The target was a CBS domain containing protein from Halobacteria: MIEMTVNSLGVQAPPTVSPDQAAAEAAQHLRRPAVPALVVCLDDVVTGIVTESDIVAMVAETAEQPTVGEIMSTPVTTIEPTATLKAATETMQAAGVRHLPVVSDGSYCGLLSADSLSPYLSRGKLEIEWHGESLRLEPPGGQGPQTNG

The starting design was an 81-residue minibinder: SAREEARELAKEIARLVNRRAEREDPDSSRMVIRFAIAVYRKGRPSREERRQLRRIVRGLRRPGASPAELLAEAERALRAQ

A model of the two together, with the target as the first chain:
Amino acid sequence: MIEMTVNSLGVQAPPTVSPDQAAAEAAQHLRRPAVPALVVCLDDVVTGIVTESDIVAMVAETAEQPTVGEIMSTPVTTIEPTATLKAATETMQAAGVRHLPVVSDGSYCGLLSADSLSPYLSRGKLEIEWHGESLRLEPPGGQGPQTNG
Amino acid sequence: SAREEARELAKEIARLVNRRAEREDPDSSRMVIRFAIAVYRKGRPSREERRQLRRIVRGLRRPGASPAELLAEAERALRAQ
């Protein structure tokens, strides 16, 4: 009971796009702050994901009106709704991604963002993200700051 | 229909490839997914194209399958048509 799972977060399911759509048309969704990435599906099956960096790369490399399928990141790491928040964090870290489509029995049902996980992560994980090389020396809130002398 | 079968096979290929670890050959996995999507998108998938998608699905279900090898075999078979 003390372990939270992905489905306990009330994960939102933003609209999906298909690999057949024009990428520029699909990118309009990313203008909305509530849509941090585009999950690409054939029906309920995730085939890829499109982020703002994928759109930037598309513009920089320019093909004539590419489809979503041509620019999407694929294959996609997914997570089950029954997975713990710790497992989801480890999955994001291992895959180097900030978003995981949530898939139940092979069907898309939501999008998990690293930002949604932050409030529930252990201080150690926060210290890693917060701990750029400049903050290695002292964690916040330590015992008695002046124990020498 | 032939197109609907190819589309269902593309969905299964996506499921199988997405389960594999990201550290495997992601470029080959991407090309397999793109191949499968292209087969169903470009009109009427031939009987041979659908047969090759079915072979890729069976191959991806095997442990240690190579997406690159599966795709190369499919492309060779289709060129022989």
């Amino acid at each position: 009971m003390i372990e939270m799972t992905v489905n306990s977060l009330g994960v939102q399911a933003p609209p999906t796009v298909s690999p057949d759509q024009a990428a520029a048309e699909a990118a309009q969704h990313l203008r909305r702050p509530a849509v941090p990435a585009l999950v690409v599906c054939l029906d309920d099956v995730v085939t890829g994901i499109v982020t703002e960096s994928d759109i930037v790369a598309m513009v920089a490399e320019t093909a004539e009106q590419p489809t979503v399928g041509e620019i999407m990141s694929t294959p996609v790491t997914t997570i089950e709704p029954t997975a713990t928040l710790k497992a989801a964090t480890e999955t994001m870290q291992a895959a180097g991604v900030r978003h995981l489509p949530v898939v139940s029995d092979g069907s898309y049902c939501g999008l998990l963002s690293a930002d949604s996980l932050s409030p529930y992560l252990s201080r150690g994980k926060l210290e890693i993200e917060w701990h750029g090389e400049s903050l290695r020396l002292e964690p916040p809130g330590g015992q008695g700051p002046q124990t020498n002398g | 229909s032939a197109r609907e079968e190819a589309r269902e096979l593309a969905k299964e290929i996506a499921r199988l490839v997405n389960r594999r670890a990201e550290r495997e050959d992601p470029d080959s996995s991407r090309m397999v997914i793109r191949f499968a999507i292209a087969v169903y998108r470009k009109g009427r998938p031939s009987r041979e194209e659908r047969r090759q998608l079915r072979r890729i699905v069976r191959g991806l279900r095997r442990p240690g399958a190579s997406p690159a090898e599966l795709l190369a075999e499919a492309e060779r078979a289709l060129r022989a048509q």

The site combined target strand residues L42, V45, V46 and T47 with neighboring loops, which supplied the acidic D20 and D43 and the stretch from T74 to V76. The binder addressed it with its first two helices. All structures and outcomes were computed, and statements about binding are predictions untested by experiment. Each variant was built on and compared with the current lead, initially the starting design.

The first variant was A14→D/R41→N. In the binder, A14 of helix 1 rested on target T47, and R41 of helix 2 formed a salt bridge with target D20. The predicted effect was strongly negative. No reliable pose emerged; a carboxylate may have been costly to bury against the strand, while neutral asparagine could not replace the ion pair.

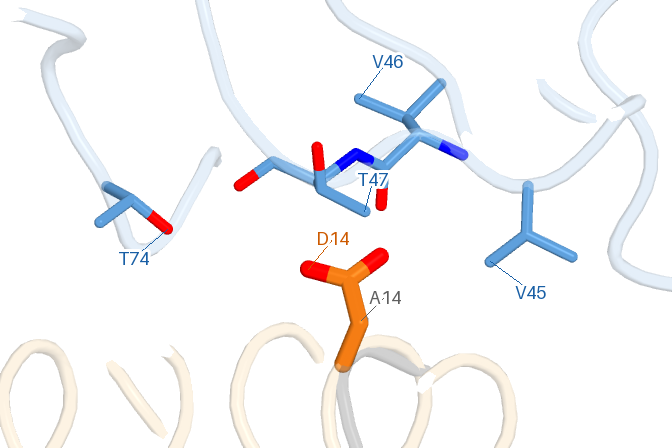
A14→D overlaid on the earlier pose near target V45, V46 and T47, with the old side chain gray, the new one orange and target residues blue. Here and below, any dashes link polar atoms that lie close in one sampled model; the text follows the consensus of the predictions, so the two can differ.

In A10→V/I33→Y, the binder's A10 had only grazed target L42, while its I33 lay against target T74 and P75. The calculation rated the variant about level with the lead. Valine packed on L42, and tyrosine hydrogen-bonded to target T47 and contacted target M72 and T74. However, binder Y40 lost its hydrogen bond to target D20, and binder R41 its packing there, so gains and losses may have cancelled.

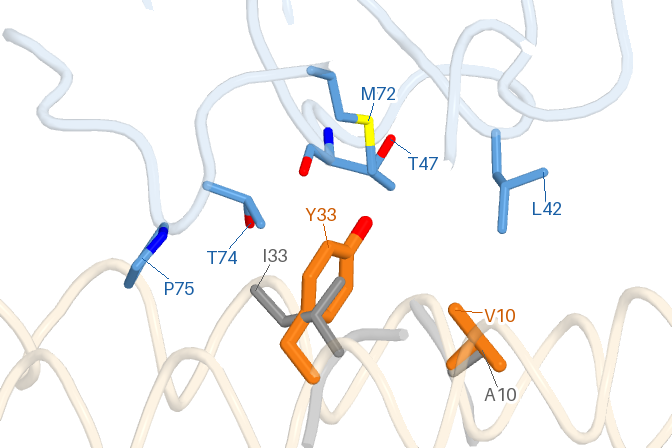
A10→V/I33→Y with target L42, T47, M72, T74 and P75.

R7→E/R41→Q replaced two binder arginines, salt-bridged to target D43 and D20 respectively. This variant was strongly disfavored by the calculation, and its placement was uncertain. Removing both positive charges and adding a negative one near D43 probably made the binder a poorer match for these acidic loops.

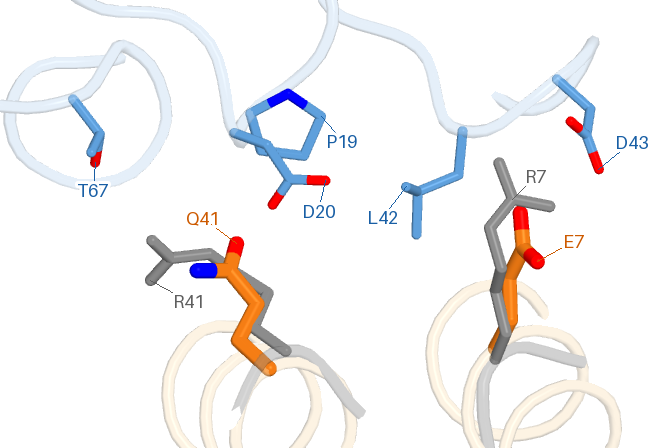
R7→E/R41→Q overlaid on the earlier pose near target P19, D20, L42 and D43.

E8→A/N18→D/R41→H altered three binder contacts. E8 sat near the like-charged target D43, N18 hydrogen-bonded to the backbone of target V46 and V76, and R41 paired with target D20. The variant was predicted to bind much more weakly, with no dependable pose. Aspartate lacks asparagine's hydrogen-bond donor and histidine is mostly uncharged, which may have outweighed any relief of repulsion at position 8.

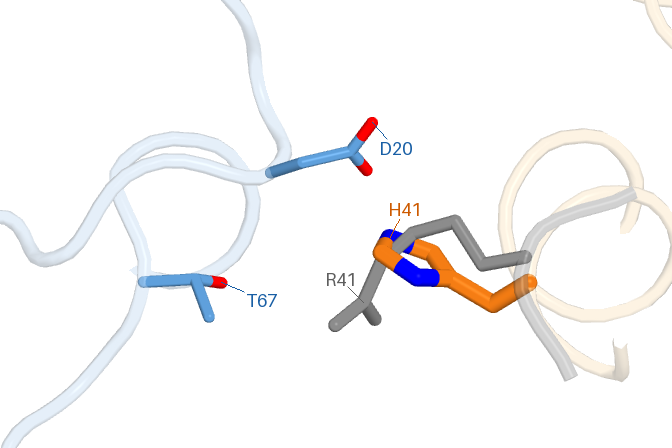
R41→H overlaid on the earlier pose near target D20 and T67.

A14→I/R34→H changed the binder alanine lying on target T47 and an arginine that hydrogen-bonded to the backbone of target E70. The predicted effect was strongly positive, and the variant became the current lead. I14 reached target V45 as well as T47, and H34 settled against target G69. Binder R15 gained a salt bridge to target D44, along with packing and a backbone hydrogen bond at target G106, while binder R7 and E8 lost their charge interactions with target D43. The larger nonpolar side chain plausibly covered the strand better, although its contribution was not separated from that of H34.

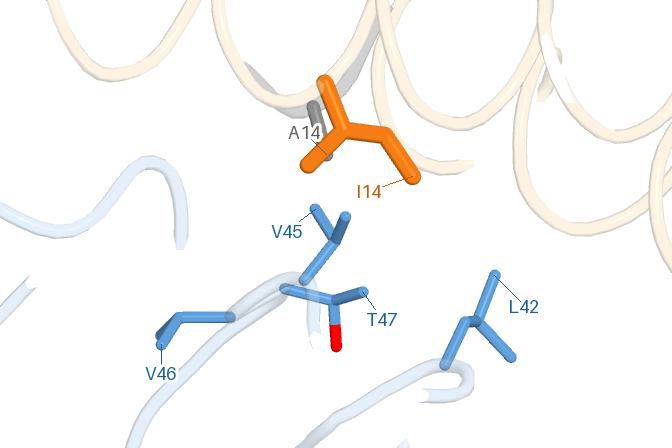
A14→I with target L42, V45, V46 and T47.

N18→R/Y40→F modified the binder asparagine bonded to the target backbone and a tyrosine that, in the current lead, lay on target L42 and hydrogen-bonded to target D43. The calculation strongly disfavored the pair and found no convincing pose. Arginine was probably too long to reproduce asparagine's bonds, and phenylalanine had no hydroxyl to offer D43.

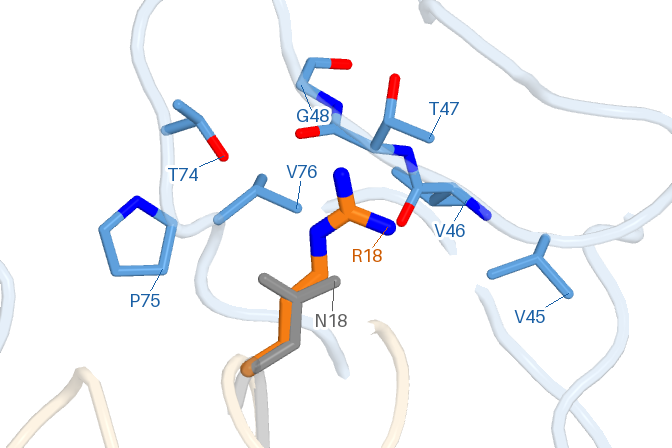
N18→R overlaid on the earlier pose near target V46, T47, P75 and V76.

A21→G/E22→Q involved two residues of binder helix 1 that had no persistent contact with the target. Predicted binding was essentially unchanged. G21 stayed clear of the target and Q22 only brushed target P75 and T77, consistent with peripheral positions.

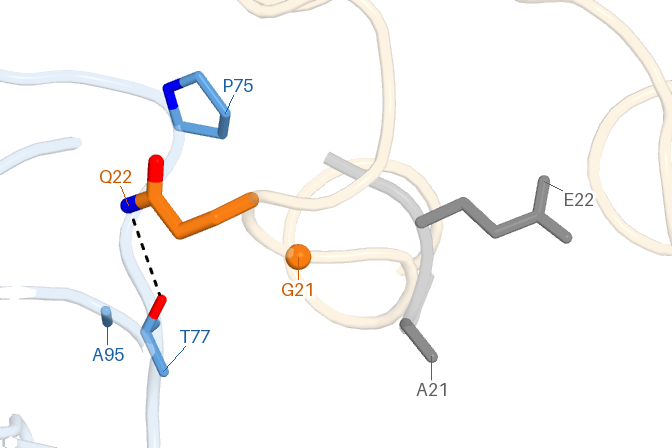
A21→G/E22→Q, with the old binder overlaid on the new pose, near target P75, T77 and A95.

I14→V/R15→M shortened the binder isoleucine on target V45 and T47 and replaced the arginine engaging target D44, V45 and G106. Much weaker binding was predicted. Valine kept both packing partners, but methionine retained only V45. Binder R30 also lost hydrogen bonds to the backbone of target E70 and M72, and the return of binder R7's salt bridge to target D43 did not compensate. The loss of R15's polar contacts was the likeliest cause, though reduced bulk at position 14 may have contributed.

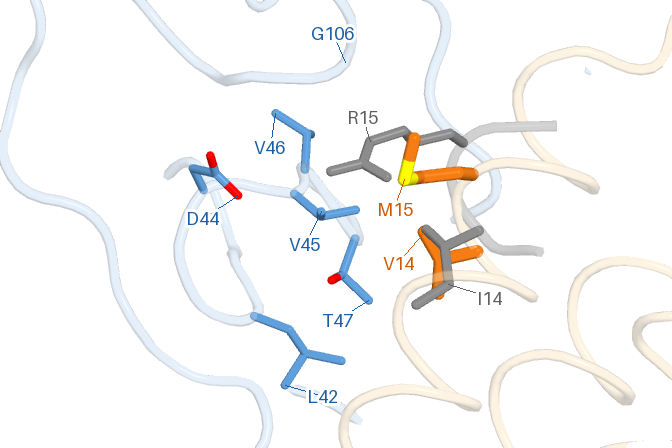
I14→V/R15→M with target D44, V45, T47 and G106.

G43→P/P67→V fell in a binder loop and in helix 4, at positions with no lasting target contact. The variant was favored by the calculation and became the current lead. Neither new residue engaged the target, although binder R7 regained its salt bridge to target D43 and binder Y40 stopped packing on that residue. These contacts did not clearly explain the gain; a stiffer loop or altered helix may have acted indirectly.

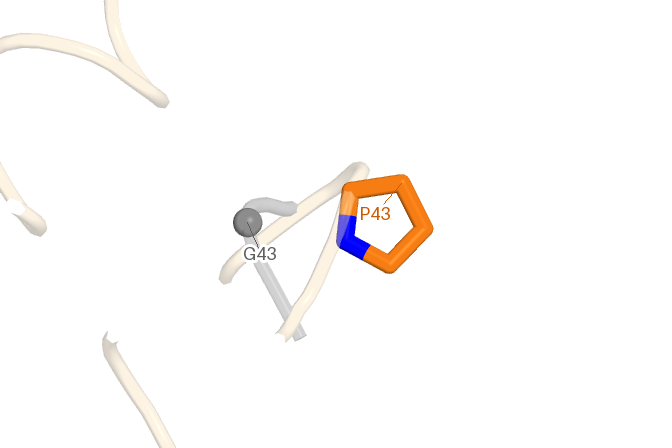
G43→P in the binder, with no target residue close enough to be drawn.

K11→Y/N18→I replaced the binder lysine that paired with target D43 and lay across target V45, together with the asparagine bonded to target V46 and V76. The predicted effect was strongly negative, and no pose could be assigned with confidence. Tyrosine carries no positive charge and isoleucine's side chain cannot hydrogen-bond, so polar anchors were presumably lost at both ends of the strand contact.

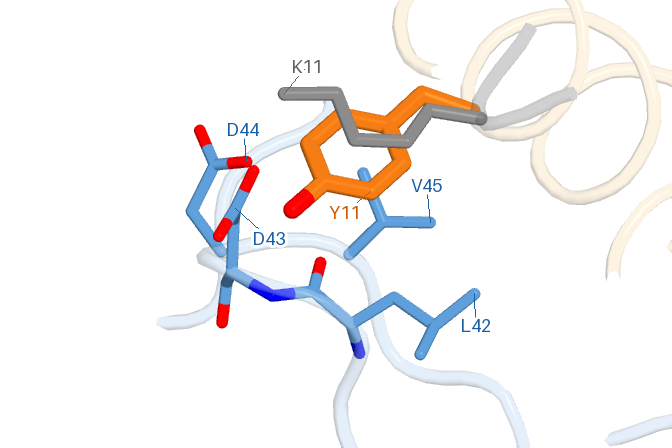
K11→Y overlaid on the earlier pose near target L42, D43, D44 and V45.

In A21→G/A65→S, binder A21 had by then come to rest on target P75, whereas A65 lay in a binder loop away from the interface. The predicted effect was neutral. Neither new residue held a target contact, but binder V17 packed on P75, perhaps making up for the missing methyl group.

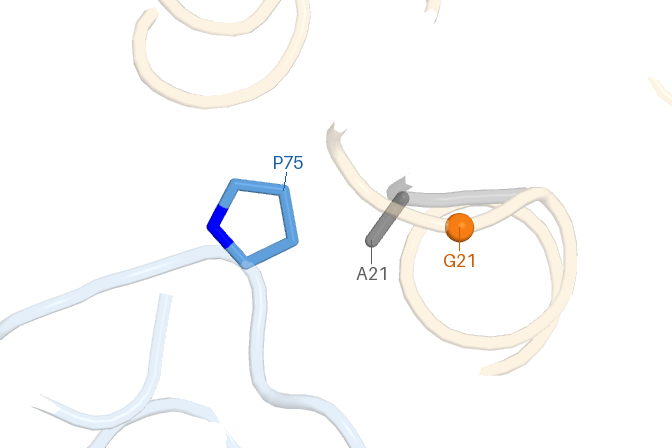
A21→G with target P75.

E22→Q/R30→K altered a binder glutamate that skimmed the target around T77 and an arginine lying on target T74. The calculation showed no appreciable preference. Q22 hydrogen-bonded to T77 and K30 preserved the packing on T74, suggesting that either long basic side chain could serve there and that the peripheral hydrogen bond added little.

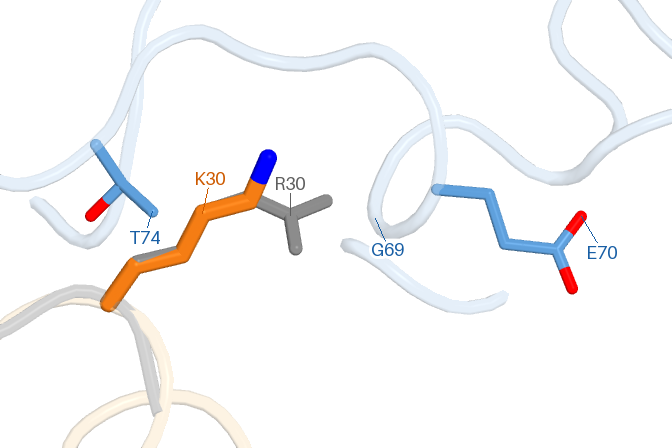
R30→K with target G69, E70 and T74.

V17→A/R20→A/S28→P involved a binder valine in marginal contact with target P75 and two binder residues without stable target contacts. The variant was predicted to bind more tightly and became the current lead. A17 remained marginal, and A20 and P28 stayed off the target. Binder P26, however, now packed on P75, while binder R7 lost its salt bridge and binder I33 left target T74. Proline near the start of helix 2 may have helped position P26, but no substitution was tested alone.

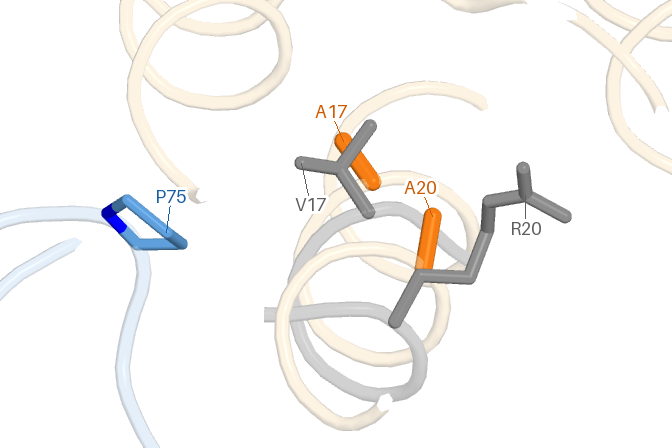
V17→A and R20→A with target P75.

N18→V/P26→F changed the binder's hydrogen-bonding partner for target V46 and V76 and the proline newly seated on target P75. It was strongly disfavored by the calculation. F26 still packed on P75, but V18 made no hydrogen bonds and scarcely reached V76, and binder I37 lost contact with target T47. Because the P75 contact survived, the missing backbone bonds were the more likely cause.

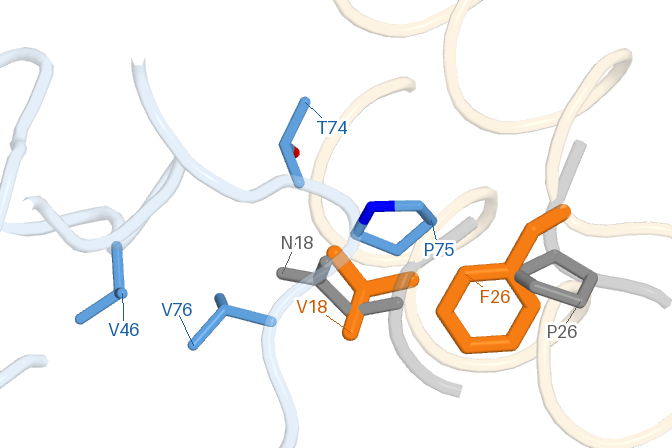
N18→V/P26→F with target V46, T74, P75 and V76.

N18→L/R30→Q/Y40→F combined substitutions of the same asparagine and of the binder residues lying on target T74 and L42, respectively. The variant was predicted to bind far more weakly and gave no trustworthy pose. Leucine approximates asparagine in size but lacks its amide, suggesting that shape alone was insufficient at position 18, although the other substitutions may have shared the cost.

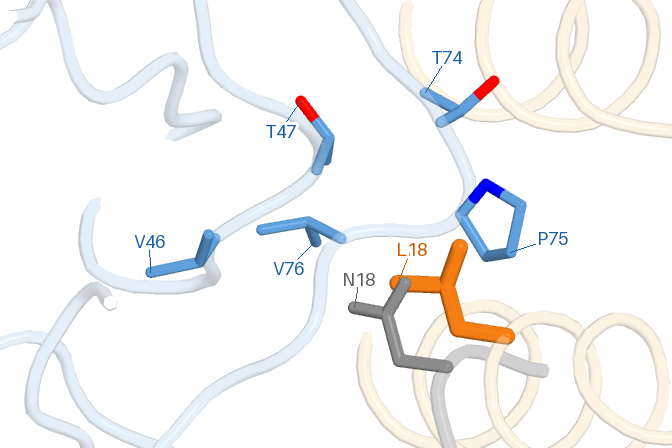
N18→L with target V46, T47, P75 and V76.

In R7→A/R15→K/I37→L, binder R7 no longer had a regular partner, R15 engaged target D44, V45 and G106, and I37 packed on target P19 and T47. The predicted effect was negative. K15 kept its packing but formed neither the salt bridge nor the backbone hydrogen bond, and L37 exchanged P19 for target L42. As with methionine, the result suggested that position 15 needed arginine's reach and guanidinium group, with positive charge alone apparently not enough.

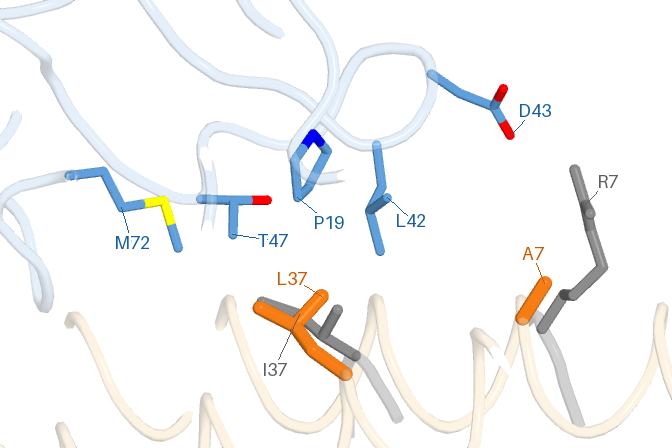
R7→A and I37→L with target P19, L42, D43 and T47.

S29→K/I33→V altered two residues of binder helix 2 that both rested on target P75. The calculation strongly disfavored the variant and could not place it reliably. Lysine may have crowded a space suited to serine, while the shorter valine may have loosened the packing on the proline ring.

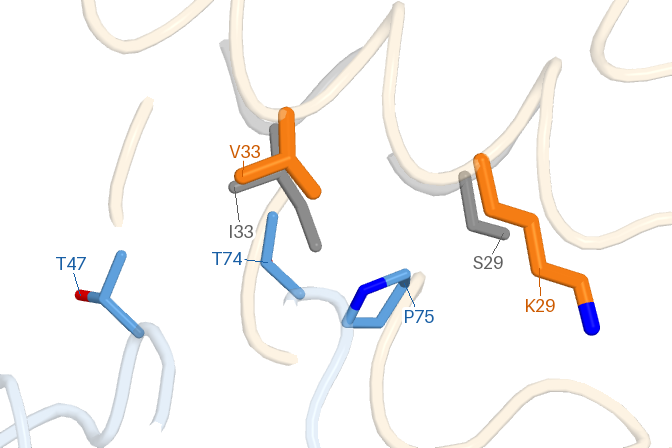
S29→K/I33→V with target T47, T74 and P75.

The best design carried A14→I/V17→A/R20→A/S28→P/R34→H/G43→P/P67→V. It was strongly favored over the starting design by the calculation, and its interface was predicted with confidence.

Its sequence was: SAREEARELAKEIIRLANRAAEREDPDPSRMVIHFAIAVYRKPRPSREERRQLRRIVRGLRRPGASVAELLAEAERALRAQ

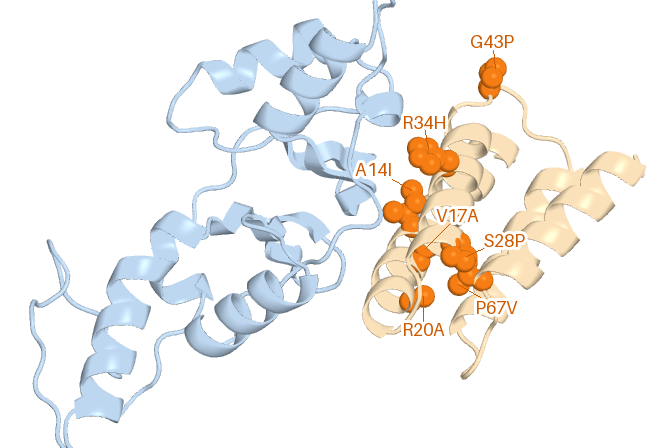
The final complex, with the target pale blue, the binder pale orange and side chains that differ from the start shown as orange spheres.

Overall, the predictions favored a nonpolar center flanked by well-matched polar contacts. On binder helix 1, this meant isoleucine at 14 over target V45 and T47, arginine at 15 for target D44 and G106, and asparagine at 18 for the backbone of target V46 and V76. Lysine at 11 supplied a charge partner for target D43, whereas the salt bridge from binder R7 appeared dispensable. On helix 2, the favored arrangement placed proline at 26, a small residue at 29 and a bulky one at 33 around target P75, with arginine or lysine at 30 over target T74. Binder I37 covered target P19 and T47, Y40 covered target L42, and R41 lay against target D20. Binder positions 21 and 22 tolerated modest changes, and prolines at 28 and 43 accompanied predicted gains without touching the target.

The predictions argued against replacing binder N18, R15 or R41, placing acidic residues at binder positions 7 or 14, and combining a longer residue at 29 with a shorter one at 33. Since every variant carried several substitutions, these preferences were inferences, best supported at position 18, where charged and nonpolar replacements alike accompanied much weaker predicted binding.